# Review of an antibody Fv designed against the Pathogenicity locus protein

The target was a protein annotated as Pathogenicity locus, possibly a single domain of it. The site was a surface of helices and adjoining loops that mixed hydrophobic side chains with polar and charged ones.

Target sequence: MGFNLQEKQALLALKGVGPTVIQRFEEIGIHSLQQLAQHEVDDIANLVASMLRTTCWKNSPQARNAIGAAIELARTHPLVK

Starting design: VH: QVQLVQSGAEVKKPGSSVKVSCKASGGSSSIYAASWVRQAPGQGLEWMGWIIPIYGLSNYAQKFQGRVIITADESSNTAYMELNSLKSEDTAVYYCAKQPLRYDDSSGYYDDDDSVIWGQGTMVTVSS VL: DIVLTQTPLSLPVSLGDQASISCRSSQSLLDDEGDTLLHWYLQKPGQSPKLLIYKASNRASGVPDRFSGSGSGTDFTLKISRVEAEDLGVYFCSQGLNIISITFGAGTKLELK

The predicted pose of the binder on its target:
Amino acid sequence: MGFNLQEKQALLALKGVGPTVIQRFEEIGIHSLQQLAQHEVDDIANLVASMLRTTCWKNSPQARNAIGAAIELARTHPLVK
Amino acid sequence: QVQLVQSGAEVKKPGSSVKVSCKASGGSSSIYAASWVRQAPGQGLEWMGWIIPIYGLSNYAQKFQGRVIITADESSNTAYMELNSLKSEDTAVYYCAKQPLRYDDSSGYYDDDDSVIWGQGTMVTVSS
Amino acid sequence: DIVLTQTPLSLPVSLGDQASISCRSSQSLLDDEGDTLLHWYLQKPGQSPKLLIYKASNRASGVPDRFSGSGSGTDFTLKISRVEAEDLGVYFCSQGLNIISITFGAGTKLELK
């Protein structure tokens, strides 16, 4: 099913995290902040790069910063606890 | 040489659930993705979903979202597919398939590999 | 989403004929390394699918040389130079044994006239 509305709203408030980034998380099998919190930037970046068959996104500082911010949000967000 | 052995055939009533197992015997303990694919009599192959057990990640085809649960037990090298709320159109042979995930430092992502292995299939018959 | 379209869906042949099966992808299957992530499977009656051709043109171990794959980008062809009885069954193309999705064509049934 994917992230719920509250989780999506929290993610979208982060700089560099838009609907495309959230869709990529969901496509590699991440459907909640609790699940997102269990991973490192490279786990997600490598899986997304494998899905896209290119490293352009995973190697961009913008993408890596967005993934890192999303993980930090997930690890500290009150909804995850 | 790795072999995938699936649980035996099942006959189920509409509205019930089935859980099919797929055990890997022999071979490596490499990181892998396990996929489930079904084939109704006389029909083509229909992908159901996948799991990457070491990452705890899974995804399902939209058609099965909400009815399918794919899990794995790494200690026994066994993947499971549970399909709930069975209907007569769920009558099919259910296959597991296993693909090693090998990260390629030169490409920067996981390779596709010619070592995909299929289980023997499990016939699930749903009838009243 | 990547769509694979196979033609024909049914291919009646006589033994000894050459057979040709097409698979077209809705988008390029070429990766950054120059590999084409298109594979061919054969499913014989009563059996699970078995890999024939990987990455468009490479025969899997044990596959006879009468099978060949070609194509790149979006258009792919599987050829059988001389059909034998053991070649009968349903041929599927698939895209990307990548970890996040597997897409199959609808299949081409190779059957005797």

All structures and mutation effects below came from calculation, and none was measured in an experiment. Binder residues carry H: for the heavy chain or L: for the light chain, while target residues have no prefix. Numbering is sequential along each chain and follows no antibody scheme. Each mutant was made from, and compared with, the best design so far.

## 1. H:N59K and H:Y110F

In CDR-H2, H:Asn59 hydrogen-bonded to His31 and the backbone of Glu26 and Glu27. In CDR-H3, H:Tyr110 lay against Leu47, its backbone bonded to Ser50. Predicted affinity was lower for the mutant, and it could not be placed reliably on the target. Lysine is longer than asparagine and its side chain cannot accept a hydrogen bond, so it may have fitted poorly, although the lost tyrosine hydroxyl could also have mattered.

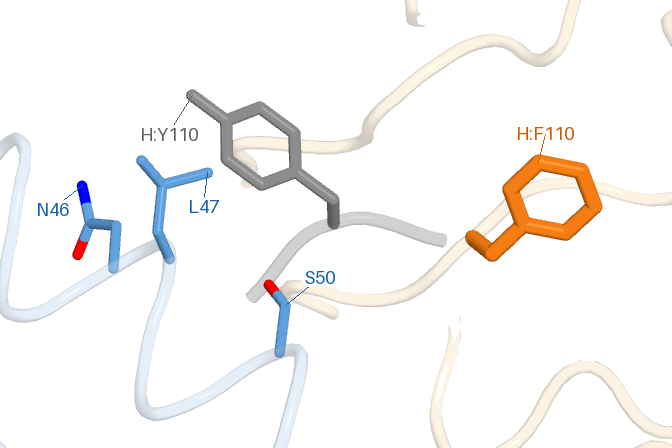
H:Y110F on the starting pose near Asn46, Leu47 and Ser50, with the old side chain gray, the new one orange and target residues blue. The close-ups each come from a single predicted structure, whose polar contacts are dashed; the text goes by what most predictions agree on, which may be fewer bonds.

## 2. H:N59L and L:D32E

Leucine replaced the H:Asn59 amide that bonded to Glu26, Glu27 and His31, and glutamate replaced L:Asp32 of CDR-L1, which grazed Arg53 and Thr54. The calculation strongly disfavored the pair and gave no dependable pose. Leucine is close to asparagine in size but has no polar side-chain atoms, making lost hydrogen bonds a plausible cause.

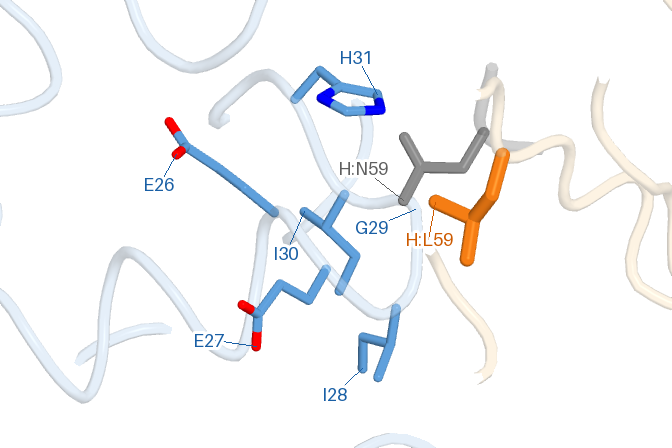
H:N59L on the starting pose, beside the target segment from Glu26 to His31.

## 3. H:Y109N and L:I100Y

H:Tyr109 in CDR-H3 rested on Ala49, Ser50 and Arg53, and L:Ile100 in CDR-L3 touched Met51. These mutations were predicted to weaken binding greatly, and the new contacts were uncertain. Asparagine may have covered too little surface, or tyrosine may have crowded Met51.

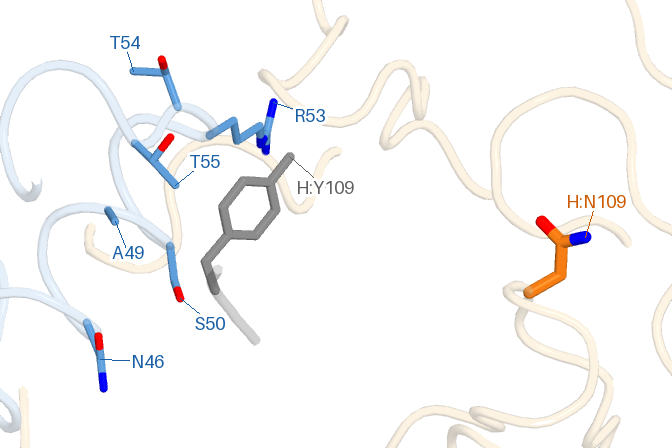
H:Y109N on the starting pose, with target residues including Ala49, Ser50 and Arg53.

## 4. H:Y55F and H:Y110D

H:Tyr55 in CDR-H2 sat against His39, Asp43 and Leu47, and H:Tyr110 contacted Leu47 and Ser50. The mutant was far inferior by the score, with no trustworthy binding geometry. Aspartate put a charge where a ring had covered hydrophobic Leu47, probably a costlier change than removing the hydroxyl of H:Tyr55.

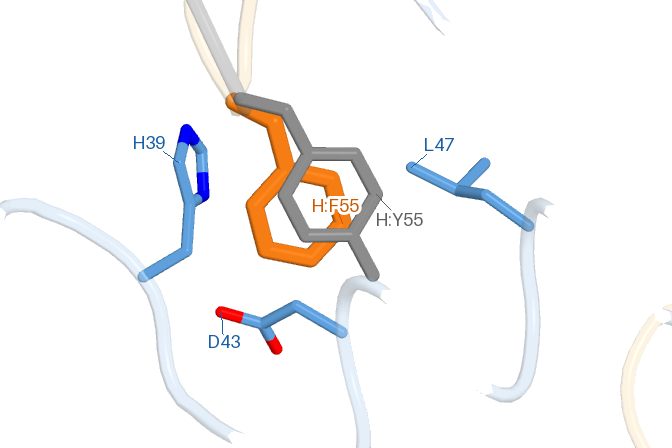
H:Y55F on the starting pose, facing His39, Asp43 and Leu47.

## 5. H:Y103F and L:I102T

H:Tyr103 in CDR-H3 leaned on Asn46 and hydrogen-bonded to Lys58, whereas L:Ile102 in CDR-L3 had no consistent target contact. Predicted affinity was much lower, and the pose was unresolved. Phenylalanine lacks the hydroxyl that could bond to Lys58, but threonine might also have disturbed CDR-L3 indirectly.

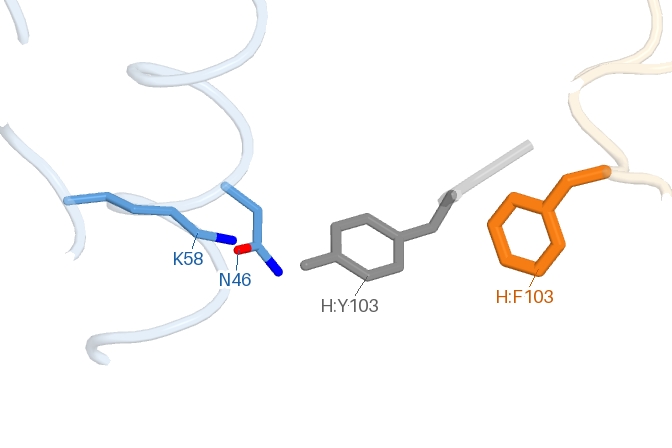
H:Y103F on the starting pose, with Asn46 and Lys58.

## 6. H:Y103G and L:D32N

This mutant removed the H:Tyr103 side chain from beside Asn46 and Lys58 and neutralized L:Asp32 at the edge of Arg53 and Thr54. It was disfavored by the calculation, and no reliable complex emerged. Lost packing or lost attraction to Arg53 could have been responsible. The contacts did not explain why the penalty was smaller than in mutant 5, which kept the ring.

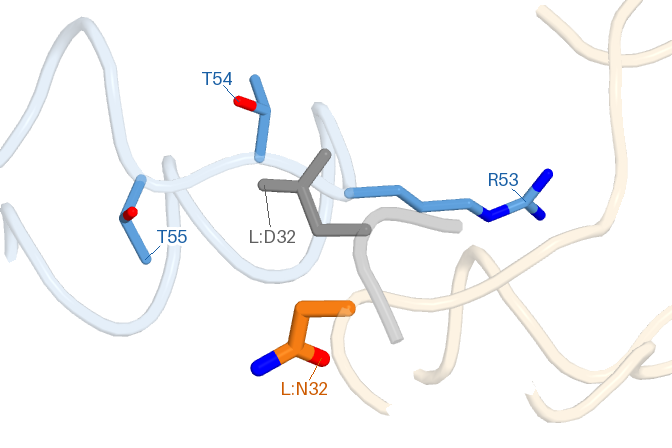
L:D32N on the starting pose, near Arg53, Thr54 and Thr55.

## 7. H:Y55R and H:G56F

These neighbors in CDR-H2 had different roles: H:Tyr55 covered His39, Asp43 and Leu47, while the H:Gly56 backbone bonded to Gln35. Replacing both was predicted to weaken binding sharply and left the binder's placement uncertain. Glycine permits turns that strain other residues, so phenylalanine may have distorted the loop. Any attraction between arginine and Asp43 was apparently insufficient.

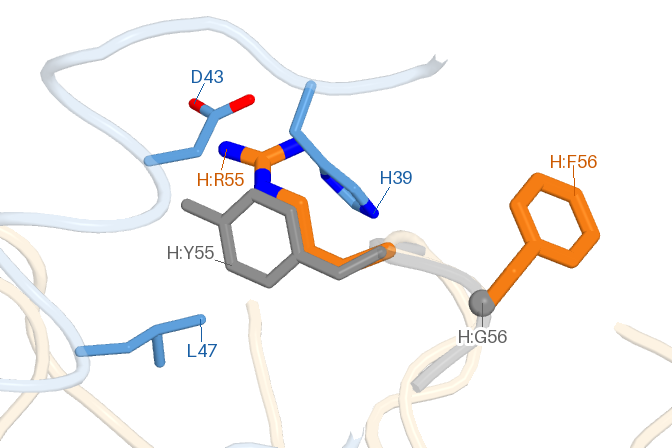
H:Y55R and H:G56F on the starting pose, with His39, Asp43 and Leu47.

## 8. H:S115L and L:L37W

H:Ser115 in CDR-H3 had no lasting contact with the target, and L:Leu37 in CDR-L1 touched Arg53. Predicted affinity was much higher, and both mutations were carried forward.

L:Trp37 also lay against Arg53, while H:Leu115 stayed out of steady contact. Arg53 gained a hydrogen bond to the L:Gly96 backbone and packing from L:Leu97, and H:Asp105 formed a salt bridge with Lys58. Ser50 lost its packing with H:Tyr109 and its bond to the H:Tyr110 backbone. An indole offers arginine a broad face for cation–π interaction, so tryptophan may have helped seat Arg53 against CDR-L3. An indirect contribution from H:Leu115 could not be excluded.

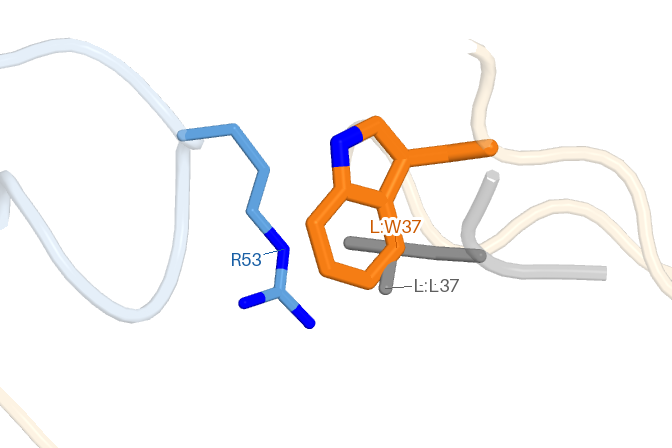
L:L37W beside Arg53.

## 9. H:S58Y and L:L97F

H:Ser58 in CDR-H2 now only brushed Gly29 and His31, and L:Leu97 in CDR-L3 flanked Arg53. By the score, this mutant was inferior to the best design so far. H:Tyr58 packed against Met1 and His31 and made a backbone hydrogen bond to His31, while L:Phe97 kept the Arg53 contact. These contacts did not account for the decline, a reminder that added contact need not improve a design.

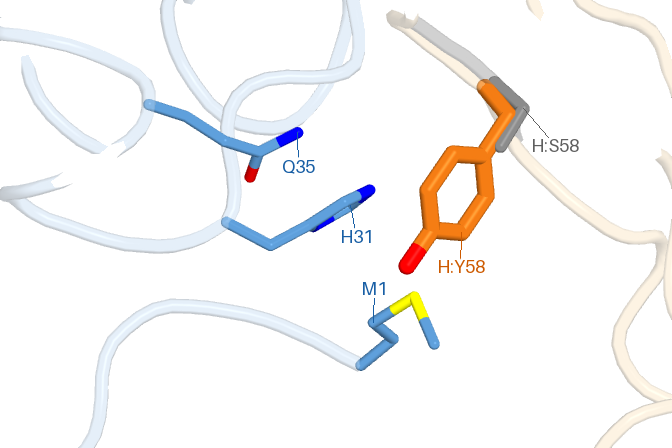
H:S58Y with Met1, His31 and Gln35.

## 10. H:N59H and L:I100P

H:Asn59 still bonded to Glu26, Glu27 and His31, and L:Ile100 now reached Glu27, Met51 and Leu52. The mutations gave a far lower predicted affinity and no credible pose. Histidine can form hydrogen bonds, but perhaps not with the geometry of asparagine. Proline may also have bent CDR-L3 and given up hydrophobic contact.

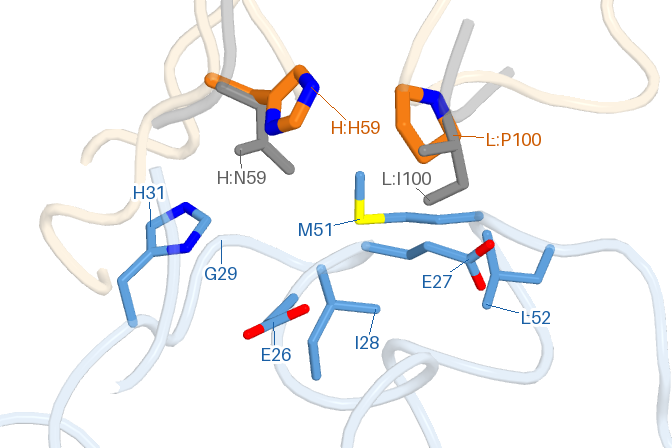
H:N59H and L:I100P with target residues including Glu26, Glu27, His31, Met51 and Leu52.

## 11. H:L57M and H:N59F

H:Leu57 in CDR-H2 nestled against Gly29, Ile30 and His39, close to the bonds from H:Asn59 to Glu26, Glu27 and His31. This combination was heavily disfavored by the calculation, and its contacts could not be assigned. Phenylalanine cannot replace the amide's hydrogen bonds, which seemed a likelier cause than the milder change to methionine.

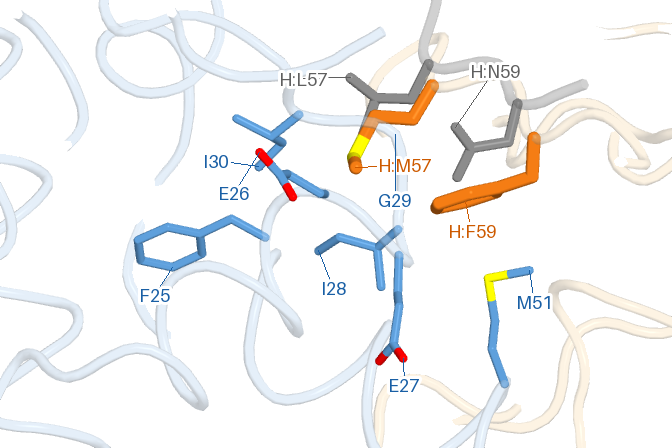
H:L57M and H:N59F on the earlier design's pose, with Phe25 through Ile30 and Met51.

## 12. H:S58G and H:L101P

Both original residues made only glancing contact, H:Ser58 with Gly29 and His31, and H:Leu101 of CDR-H3 with Leu47, Ser50 and Met51. Binding was predicted to weaken greatly, and no well-defined complex resulted. Glycine loosens a backbone and proline restricts it, so altered loop shapes may have mattered more than the light contacts themselves.

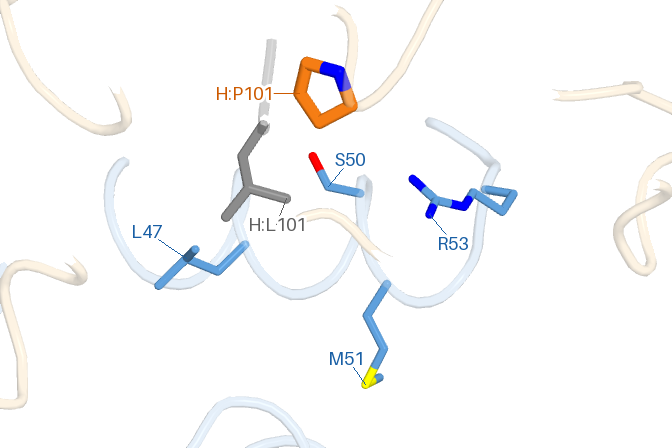
H:L101P near Leu47, Ser50, Met51 and Arg53.

## 13. H:A33L and L:I99L

H:Ala33 in CDR-H1 made no stable target contact. L:Ile99 in CDR-L3 touched Met51 and shared a backbone-to-backbone hydrogen bond with it. The pair was predicted to strengthen binding, and this mutant became the best design so far.

H:Leu33 reached Met51, and L:Leu99 preserved the packing and hydrogen bond of its predecessor. The salt bridge from H:Asp105 to Lys58 disappeared. The longer side chain of H:Leu33 probably filled space beside the hydrophobic methionine, although neither mutation was tested alone.

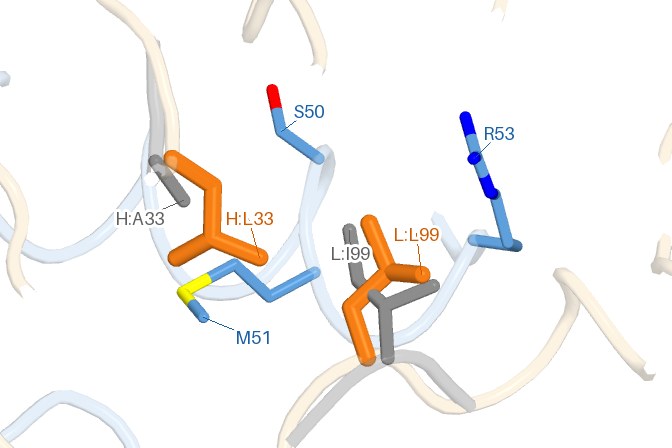
L:I99L and H:A33L with Ser50, Met51 and Arg53.

## 14. H:L57I and H:Y103F

H:Leu57 contacted Gly29, Ile30 and His39, and H:Tyr103 rested on Asn46, by now without its bond to Lys58. The score placed this mutant as far inferior, and its pose was unreliable. Isoleucine branches closer to the backbone and may have fitted badly. H:Y103F also appeared in mutant 5, which cast suspicion on it, but a lost Lys58 bond could not explain both results.

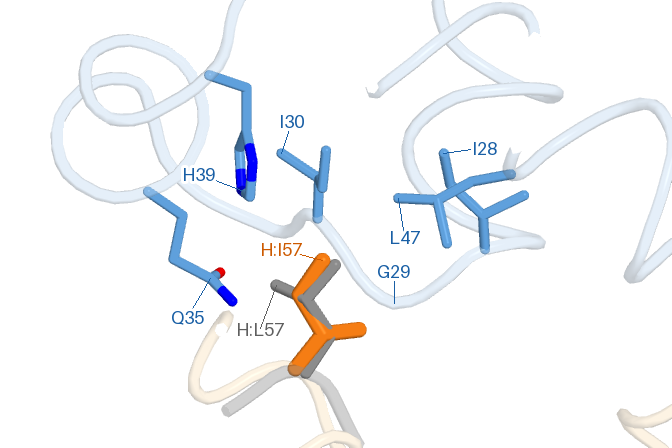
H:L57I among Ile28, Gly29, Ile30, Gln35, His39 and Leu47.

## 15. H:Y55F and L:A56V

H:Tyr55 still lay across His39, Asp43 and Leu47, while L:Ala56 in CDR-L2 had no persistent target contact. Predicted affinity was essentially unchanged, and the mutations were not kept. H:Phe55 touched the same residues, L:Val56 made no steady contact, and H:Leu101 lost its packing against Ser50. The hydroxyl therefore appeared dispensable. This pointed to H:Y110D as the main liability in mutant 4, though that mutant had a different parent.

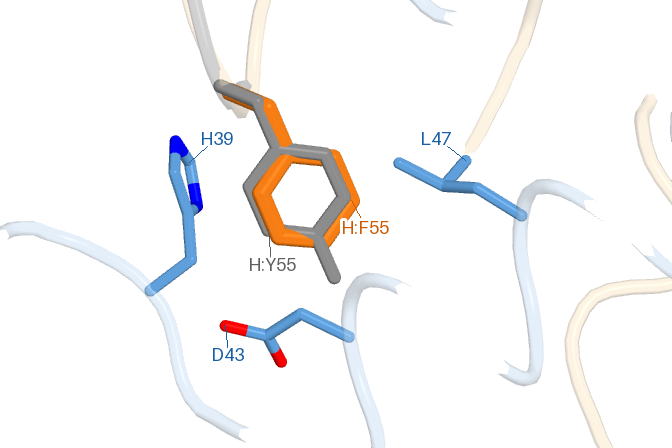
H:Y55F against His39, Asp43 and Leu47.

## 16. H:Y55S and H:R102Y

Serine replaced the H:Tyr55 ring over His39, Asp43 and Leu47, and tyrosine replaced H:Arg102 of CDR-H3, whose backbone bonded to Ser50. The calculation disfavored this mutant by a wide margin and found no convincing pose. Together with mutants 7 and 15, this suggested that the ring was the useful part of H:Tyr55, although H:R102Y might itself have reshaped CDR-H3.

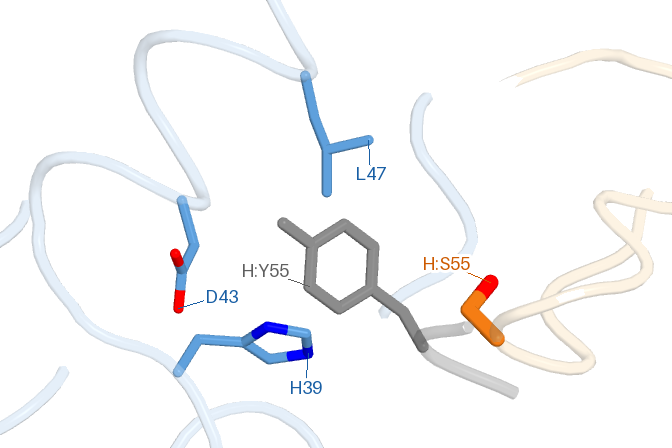
H:Y55S with His39, Asp43 and Leu47.

## The final design

The best design overall was mutant 13, which carried H:A33L, H:S115L, L:L37W and L:I99L. Its predicted affinity was much higher than that of the starting design, and its interface was modelled with moderate confidence.

Final sequence: VH: QVQLVQSGAEVKKPGSSVKVSCKASGGSSSIYLASWVRQAPGQGLEWMGWIIPIYGLSNYAQKFQGRVIITADESSNTAYMELNSLKSEDTAVYYCAKQPLRYDDSSGYYDDDDLVIWGQGTMVTVSS VL: DIVLTQTPLSLPVSLGDQASISCRSSQSLLDDEGDTWLHWYLQKPGQSPKLLIYKASNRASGVPDRFSGSGSGTDFTLKISRVEAEDLGVYFCSQGLNLISITFGAGTKLELK

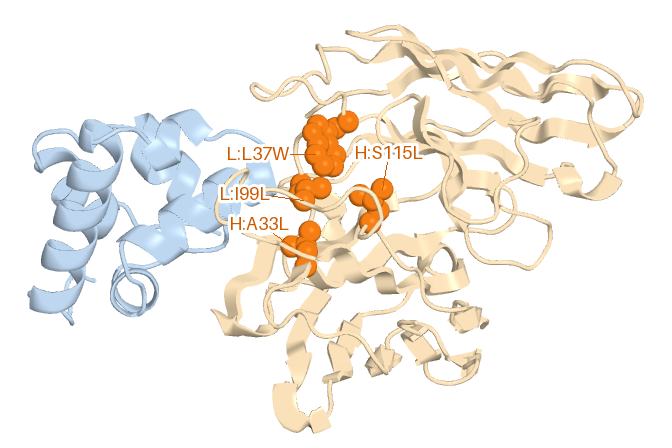
The whole final complex, with the target pale blue, the binder pale orange and side chains that differ from the start as orange spheres.

## What this target wants from a binder

The predictions favored a binder that surrounded Met51 and Arg53. Met51 suited hydrophobic neighbors: H:Leu33, H:Trp50, H:Ile52, H:Leu101, L:Leu99 and L:Ile100. Arg53 suited the large aromatic face of L:Trp37, supported by L:Asp31, L:Leu97 and the L:Gly96 backbone.

In CDR-H2, the favored arrangement had an aromatic ring at H:55 over His39, Asp43 and Leu47, leucine at H:57 against Gly29 and Ile30, and the small amide of H:Asn59 bonding to His31 and the target backbone. In CDR-H3, it kept H:Tyr103 against Asn46.

Every mutant that replaced H:Asn59, H:Leu57, H:Tyr103 or L:Ile100 was disfavored. So were those with proline in a contacting loop, a bulky replacement for H:Gly56, or a small polar or charged residue in place of an interface tyrosine. Because mutations always came in pairs, the predictions argued for avoiding these changes without establishing the cost of any one alone.